The starting design was a nanobody modelled against a (2Fe-2S) ferredoxin domain-containing protein from Sphingomonadaceae. All structures and effects reported here were computed, and remain plausible predictions without experimental confirmation.

Target sequence: MAPQLKRVPSAWTGAVLVCGKCSKKLDGGFGKKGRAPLARMLRKIMGLKKGRKATLGVVETRCLGLCPRDAVAMIDGRAPGTWLVVPRGADVVELAARLEQERSGGAGPVDAS

Starting nanobody: QVQLQESGGGLVQPGGSLRLSCAASGFTFSDSSMRWYRQAPGEEREFVAFISPSGIYTNYADSVKGRFTISRDNGKNTLYLQMNSLKPEDTAVYFCVANIGGWTNSWGQGTQVTVSS

A model of the two together, with the target as the first chain:
């Protein structure tokens, strides 16, 4: 008999994984004064709600095994085969804007009909 | 249904100004990041400006920095683009774009801006 899995709905359309160890080593590194961790800045800029009500999950993970100097390893769950290294002081507004765009090449507008 | 209706386009001389508006309905406007894109004939669509749901964070294409200002009024569910010091290269159809969830964006029909002497 296969175990039953409870299913809990969420508004997440995807997930972005941010290395927690990288974030701790950087002790901030982002935002106007360089004091904000990457995941916090992403959530703030994107206006993401807490938990499963967010439209995108930004999750701090345990060590991902890539330990870049002065940067944070990050995975866009849409393209997990290519990881991102986000250097200290990177423009998080631009990064957030890119994360909200479709990843498939030069796509035109998303038809709402 | 998500609806985005641009207005305020038109013909203007180089150096002139226009203010575009985009009326939004059918989604929670204040939870959505918004963008302007433009497309000239025979060209791919080009990013112009981004504004966060709160209106606090903005970003611009290099070609428009210092000349264009994106803004929003969450009380009126309206997005704006103030375009100053217009150049012939700004001639395009301008699109209002709403992020309606994660990686899903909804596009308006566009409004034509023509900059010609």
């Amino acid at each position: 008999m296969a175990p039953q899995l409870k299913r809990v709905p969420s508004a997440w359309t995807g997930a972005v994984l941010v290395c927690g160890k990288c974030s701790k080593k950087l002790d901030g590194g982002f935002g106007k004064k360089g004091r904000a961790p990457l995941a916090r800045m992403l959530r703030k800029i994107m206006g993401l709600k807490k938990g499963r009500k967010a439209t995108l999950g930004v999750v701090e993970t345990r060590c991902l095994g890539l330990c870049p100097r002065d940067a944070v390893a990050m995975i866009d769950g849409r393209a997990p085969g290519t990881w991102l290294v986000v250097p200290r002081g990177a423009d998080v507004v631009e990064l957030a804007a890119r994360l909200e765009q479709e990843r498939s090449g030069g796509a035109g507008p998303v038809d709402a009909s | 249904q998500v609806q985005l209706q641009e207005s305020g386009g038109g013909l203007v001389q180089p150096g002139g100004s226009l203010r575009l508006s985009c009326a939004a309905s059918g989604f929670t406007f204040s939870d959505s990041s918004m963008r302007w894109y433009r497309q000239a004939p025979g060209e791919e669509r080009e990013f112009v400006a981004f504004i966060s749901p709160s209106g606090i964070y903005t970003n611009y294409a290099d070609s428009v920095k210092g000349r264009f200002t994106i803004s929003r009024d969450n009380g009126k569910n309206t997005l704006y683009l103030q375009m100053n010091s217009l150049k012939p290269e700004d001639t395009a159809v301008y699109f209002c774009v709403a992020n309606i969830g994660g990686w899903t964006n909804s596009w308006g029909q566009g409004t034509q801006v023509t900059v010609s002497s």

Residues were numbered sequentially along each chain, not by an antibody scheme. The nanobody lay across two target helices. Its CDR2 residues Phe50, Pro53 and Tyr57 covered a largely nonpolar patch formed by the target's Lys44, Ile45, Met46, Val93 and Ala97. Nearby, the target's Glu100 was surrounded by the binder's Ser33, Arg35, Asn99 and Asn105, while Trp103 of CDR3 rested against the target's Arg78.

The substitution G101N, in CDR3, was predicted to destabilize the complex severely. The binder's Gly101 had only grazed Thr13 and Thr55 in the target's loops, yet with asparagine there the model found no reliable binding arrangement. Such faint contacts did not explain the loss, and the starting design was retained.

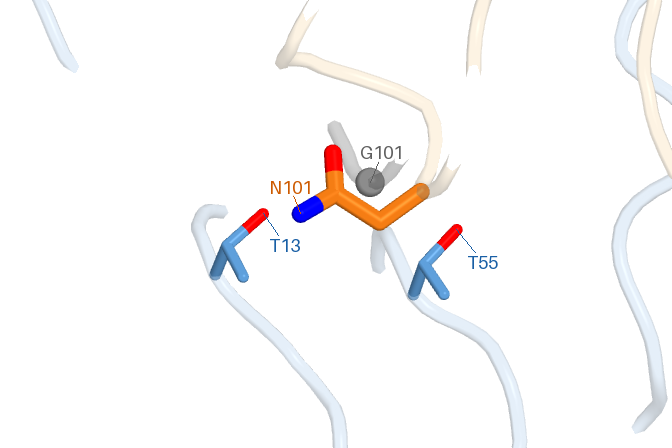
G101N beside the target's Thr13 and Thr55, with the old side chain in gray, the new one in orange and target residues in blue. Throughout, dashed lines are the polar contacts of just the one model drawn; a bond that most other predictions lack is treated as absent in the text.

With R35N, in CDR1, predicted affinity was higher. Arg35 had formed a salt bridge with the target's Glu100 and a hydrogen bond to the backbone of Ala97, whereas asparagine scarcely reached Glu100. The binder's Tyr37 also lost its hydrogen bond to Gln101, while its Asn59 settled against Glu94. The gain was not obvious from these contacts, although a shorter side chain may have been easier to accommodate. This variant became the current lead.

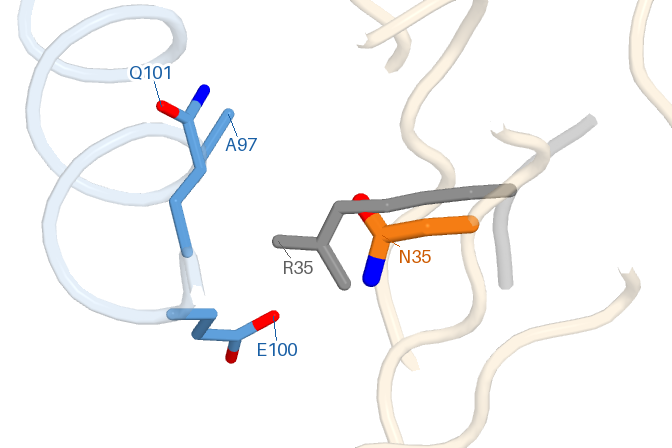
R35N with the target's Ala97, Glu100 and Gln101.

Combining S33R in CDR1 with F50I in CDR2 was expected to hurt badly. In the current lead, Ser33 hydrogen-bonded to the target's Glu100 and Phe50 lay against Ile45, Val93 and Ala97. The variant could not be placed on the target with confidence, and this comparison could not assign the loss to either substitution.

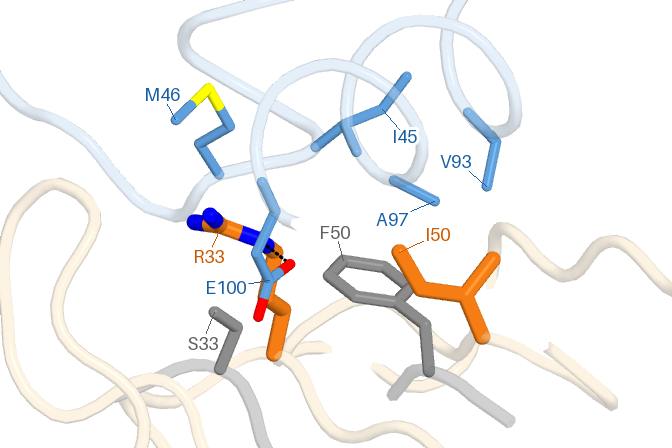
F50I and S33R with the target's Ile45, Met46, Val93, Ala97 and Glu100.

Predicted affinity was also much lower for S33L, Y57R and N99M together. Leucine could not reproduce the hydrogen bond from Ser33 to the target's Glu100, and methionine replaced another polar neighbour of that glutamate. Arginine brought a positive charge to where Tyr57 had covered Lys44, Ile45 and Val93. Any of these might have accounted for the lack of a credible complex.

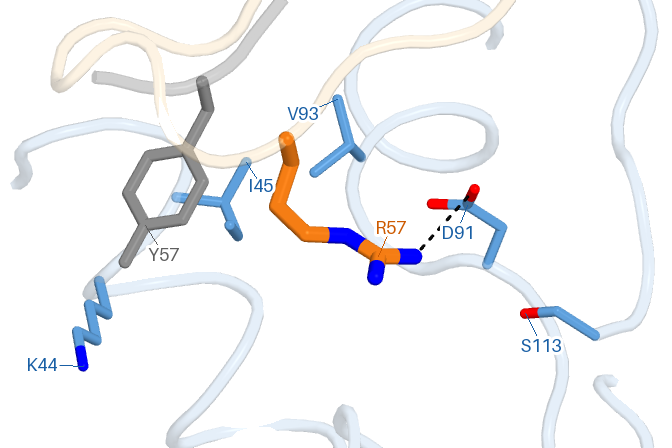
Y57R with the target's Lys44, Ile45, Asp91 and Val93.

S52F, in CDR2, was predicted to destabilize the complex. Serine had only brushed the target's Ile45, whereas phenylalanine pressed against Ile45, Met46, Ala96 and Ala97. However, the nanobody shifted, so that its Phe50 left Ile45 and Val93 for Glu100 and Gln101, and its Pro53 lost Met46. The new ring seemed to compete for surface that its neighbours already used, and it was not adopted.

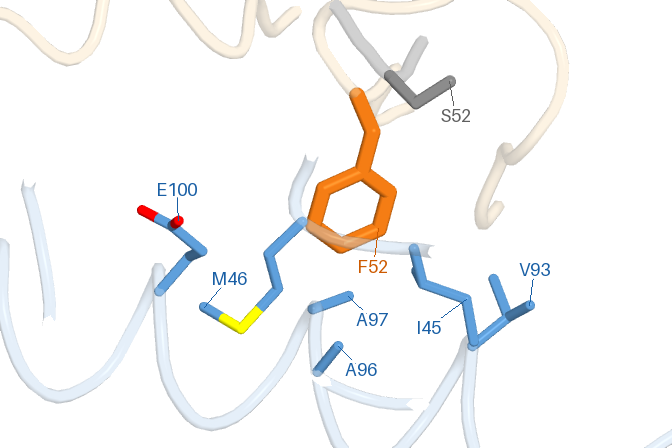
S52F with the target's Ile45, Met46, Val93, Ala96, Ala97 and Glu100.

F50I alone was expected to hurt greatly. Without the ring over the target's Ile45, Val93 and Ala97, no dependable binding mode emerged. Isoleucine is also hydrophobic, but its shorter, branched shape probably could not span this patch. The substitution was therefore sufficient to account for the earlier result with S33R and F50I.

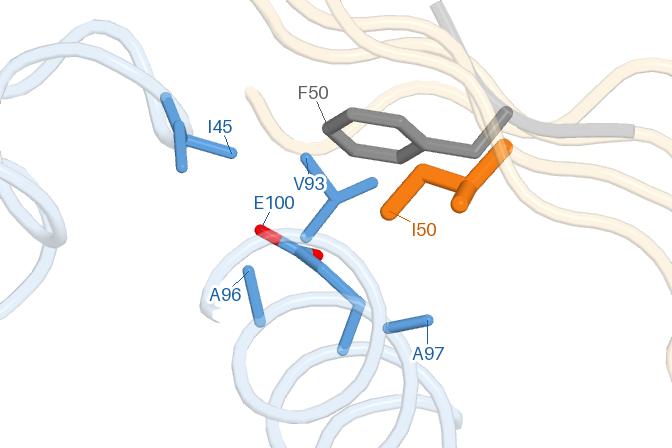
F50I with the target's Ile45, Val93, Ala96, Ala97 and Glu100.

The combination of S33R, S52F and the CDR3 substitution N105Q was predicted to stabilize the complex. Arg33 replaced the serine's hydrogen bond with a salt bridge to the target's Glu100, and lay along that residue and Ala97. Phe52 covered Ile45, Met46, Val93, Ala96 and Ala97, while Gln105 gave up the asparagine's bond to the Glu100 backbone. As the nanobody repositioned, its Phe50 lost Ile45 and its Asn59 gained a hydrogen bond to Glu94. The individual contributions were unresolved, and all three substitutions entered the current lead.

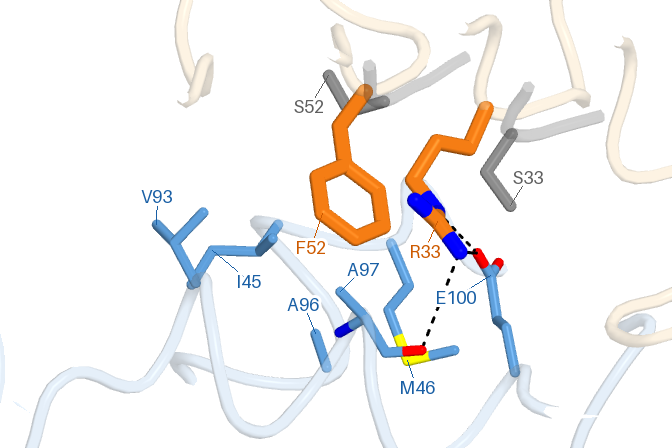
S52F and S33R with the target's Ile45, Met46, Val93, Ala96, Ala97 and Glu100.

Predicted affinity fell with F50A. Phenylalanine had still covered the target's Val93 and Ala97, but alanine made no lasting contact. The binder shifted and its Asn99 found the backbone of Glu100, which apparently did not compensate for the missing ring. Phe50 was kept.

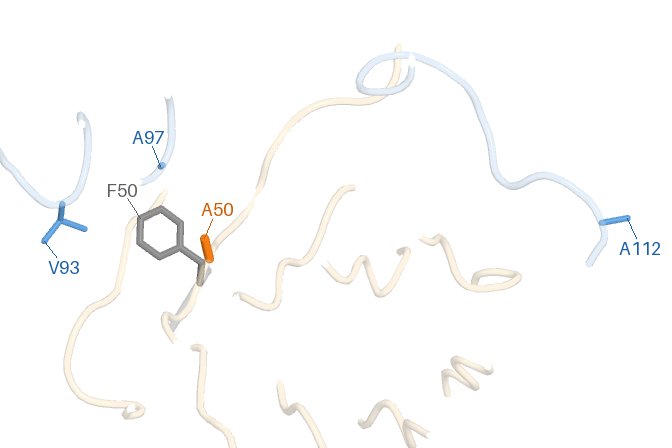
F50A with the target's Val93 and Ala97.

The reversion F52S was expected to help. Serine surrendered the ring's broad contact and only skimmed the target's Ile45, but the nanobody moved again: Phe50 regained Ile45, Arg33 exchanged Ala97 for Met46, and the framework residue Phe47 met the target's Gln101. The binder's Asn59 lost its hydrogen bond to Glu94. Serine had now been favored at position 52 in two backgrounds, probably because it left room for its neighbours. This became the current lead, retaining Arg33, Asn35 and Gln105.

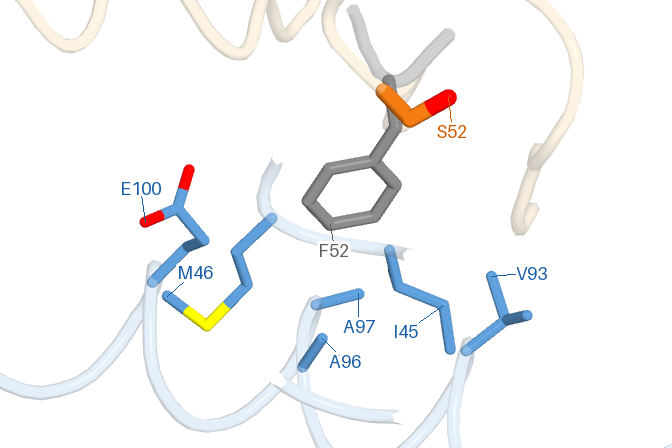
F52S with the target's Ile45, Met46, Val93, Ala96, Ala97 and Glu100.

N59Y in CDR2, paired with N99T in CDR3, raised predicted affinity. Tyr59 kept the asparagine's packing against the target's Glu94 and Ala97 and added a hydrogen bond to Glu94. Thr99 preserved a hydrogen bond to Glu100 and also fitted against it. Each side chain offered a hydroxyl together with nonpolar surface, a plausible match for glutamates on a helix face. Both were carried forward, although their effects were not separated.

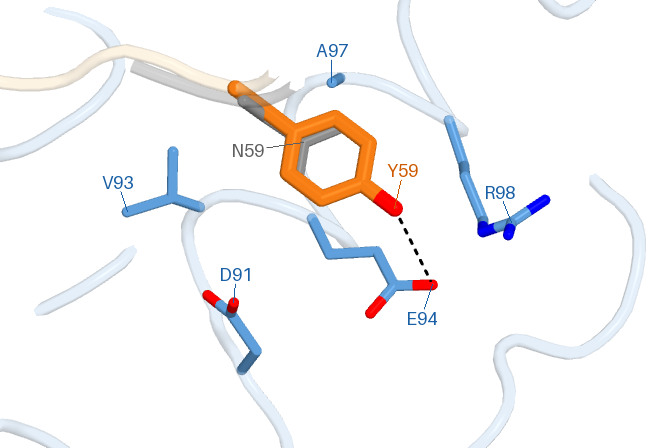
N59Y with the target's Asp91, Val93, Glu94, Ala97 and Arg98.

A variant carrying Y59N, G101D and W103V was predicted to be strongly destabilizing. Asn59 lost the hydrogen bond to the target's Glu94 and the contact with Ala97. Asp101 leaned on Thr55, and its backbone bond moved from Thr55 to Thr13. Trp103 had nestled among Met46, Leu56, Arg78 and Leu99, whereas valine reached only Thr13 in the shifted complex. Vacating that largely hydrophobic site was a likely cost, but not an isolated one.

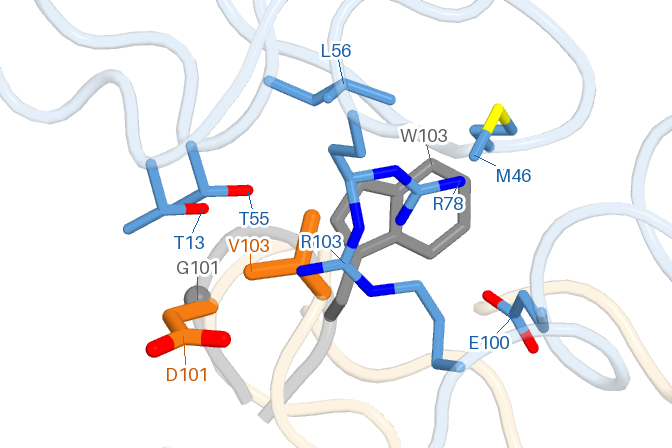
W103V and G101D with the target's Thr13, Met46, Thr55, Leu56 and Arg78.

N35S with G102R was expected to hurt considerably. In the current lead, Asn35 had come to hydrogen-bond with the target's Glu100, and serine made no stable contact. The backbone of Gly102 had bonded to Thr13 and Thr55, while Arg102 merely grazed Thr13, and the adjacent Trp103 lost the target's Leu99. Glycine may have allowed the loop a close approach, though either substitution could have contributed.

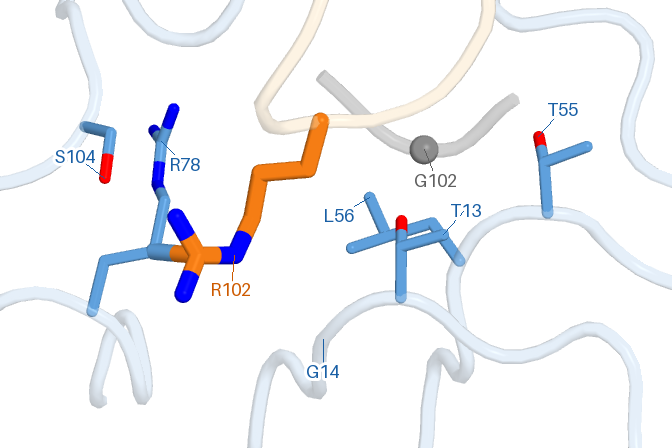
G102R with the target's Thr13, Gly14, Thr55, Leu56 and Arg78.

Reverting position 33 alone, with R33S, gave a much lower predicted affinity. Serine still hydrogen-bonded to the target's Glu100, but lacked arginine's salt bridge and its packing against Met46 and Glu100. The nanobody shifted, and its Trp103 slipped off Met46 and Leu99. Arginine thus appeared to supply both charge and reach, and perhaps helped to seat CDR3.

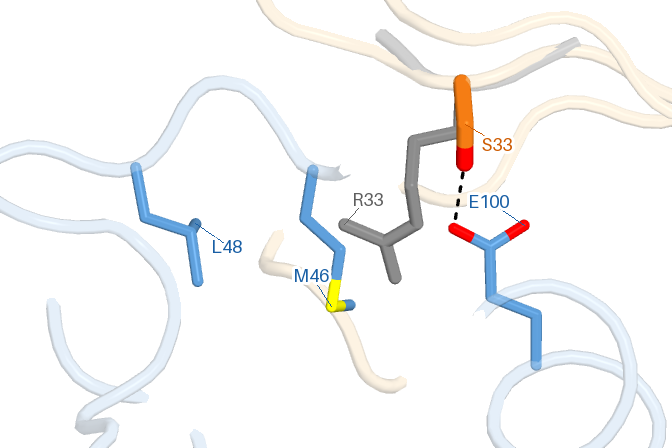
R33S with the target's Met46, Leu48 and Glu100.

R33K and Y57F together were predicted to destabilize the complex sharply. Lysine kept the positive charge that had paired with the target's Glu100, and phenylalanine kept the ring that had covered Lys44, Ile45 and Val93, yet no trustworthy arrangement was found. The guanidinium group, the tyrosine hydroxyl or both may have mattered.

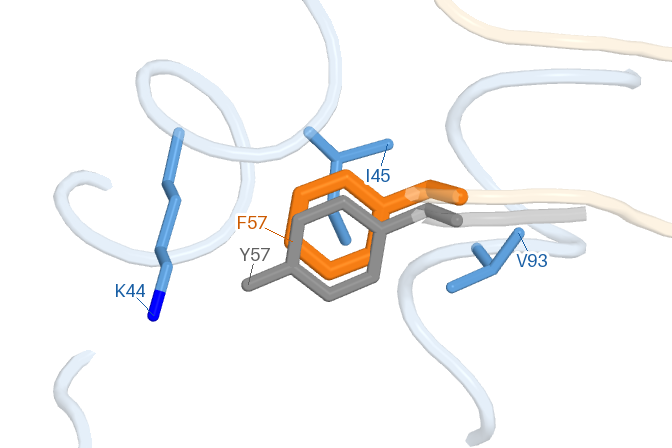
Y57F with the target's Lys44, Ile45 and Val93.

G101Y left predicted affinity essentially unchanged. The backbone hydrogen bond at this position switched from the target's Thr55 to Thr13, and the ring added no packing. Glycine was therefore not indispensable in this background, and bulk alone was an unlikely explanation for the earlier G101N result. The current lead kept Gly101.

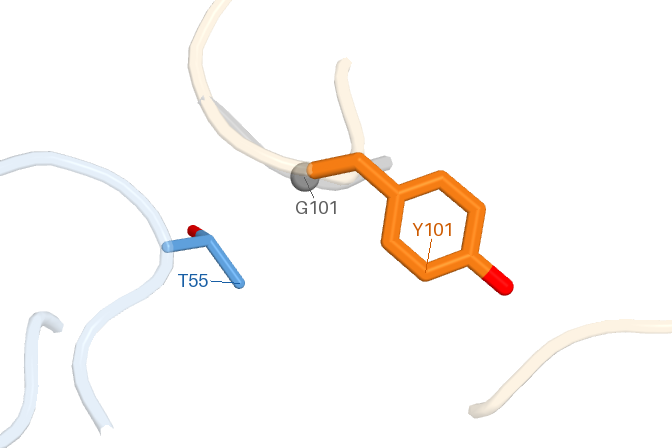
G101Y with the target's Thr55.

Substituting R33H, F50L and Y57M at once was expected to hurt severely, and the model gave no convincing complex. Histidine is shorter than arginine and mostly uncharged, making it a poor partner for the target's Glu100. Leucine and methionine removed both rings from the patch around Ile45 and Val93. The result agreed with earlier variants without singling out a cause.

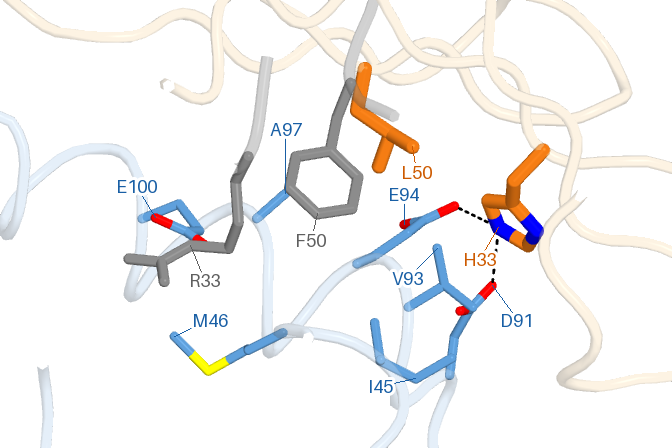
F50L and R33H with the target's Ile45, Met46, Val93, Ala97 and Glu100.

The best design overall carried S33R, R35N, N59Y, N99T and N105Q. Its interface was modelled with confidence, and its predicted affinity was far higher than that of the starting nanobody.

Final nanobody: QVQLQESGGGLVQPGGSLRLSCAASGFTFSDSRMNWYRQAPGEEREFVAFISPSGIYTYYADSVKGRFTISRDNGKNTLYLQMNSLKPEDTAVYFCVATIGGWTQSWGQGTQVTVSS

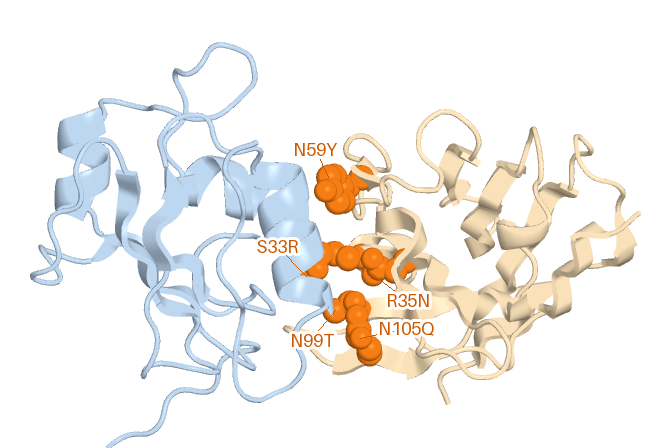
The final complex, with the target in pale blue, the binder in pale orange and side chains that differ from the start as orange spheres.

Taken together, the predictions favored aromatic cover for the target's Ile45, Val93 and Ala97, supplied by the binder's Phe50 and Tyr57, with a small residue at position 52. At the target's Glu100 they favored arginine from binder position 33, supported by hydrogen bonds from Asn35, Thr99 and Gln105. Less firmly, because they were changed only in combination, they supported Tyr57 itself, Tyr59 against the target's Glu94, Gly102 beside Thr13 and Thr55, and Trp103 among Met46, Leu56, Arg78 and Leu99. They argued against aliphatic replacements for Phe50, serine at position 33, asparagine at position 101 (tested only in the starting design), and phenylalanine at position 52, where added contact came at the expense of neighbouring residues.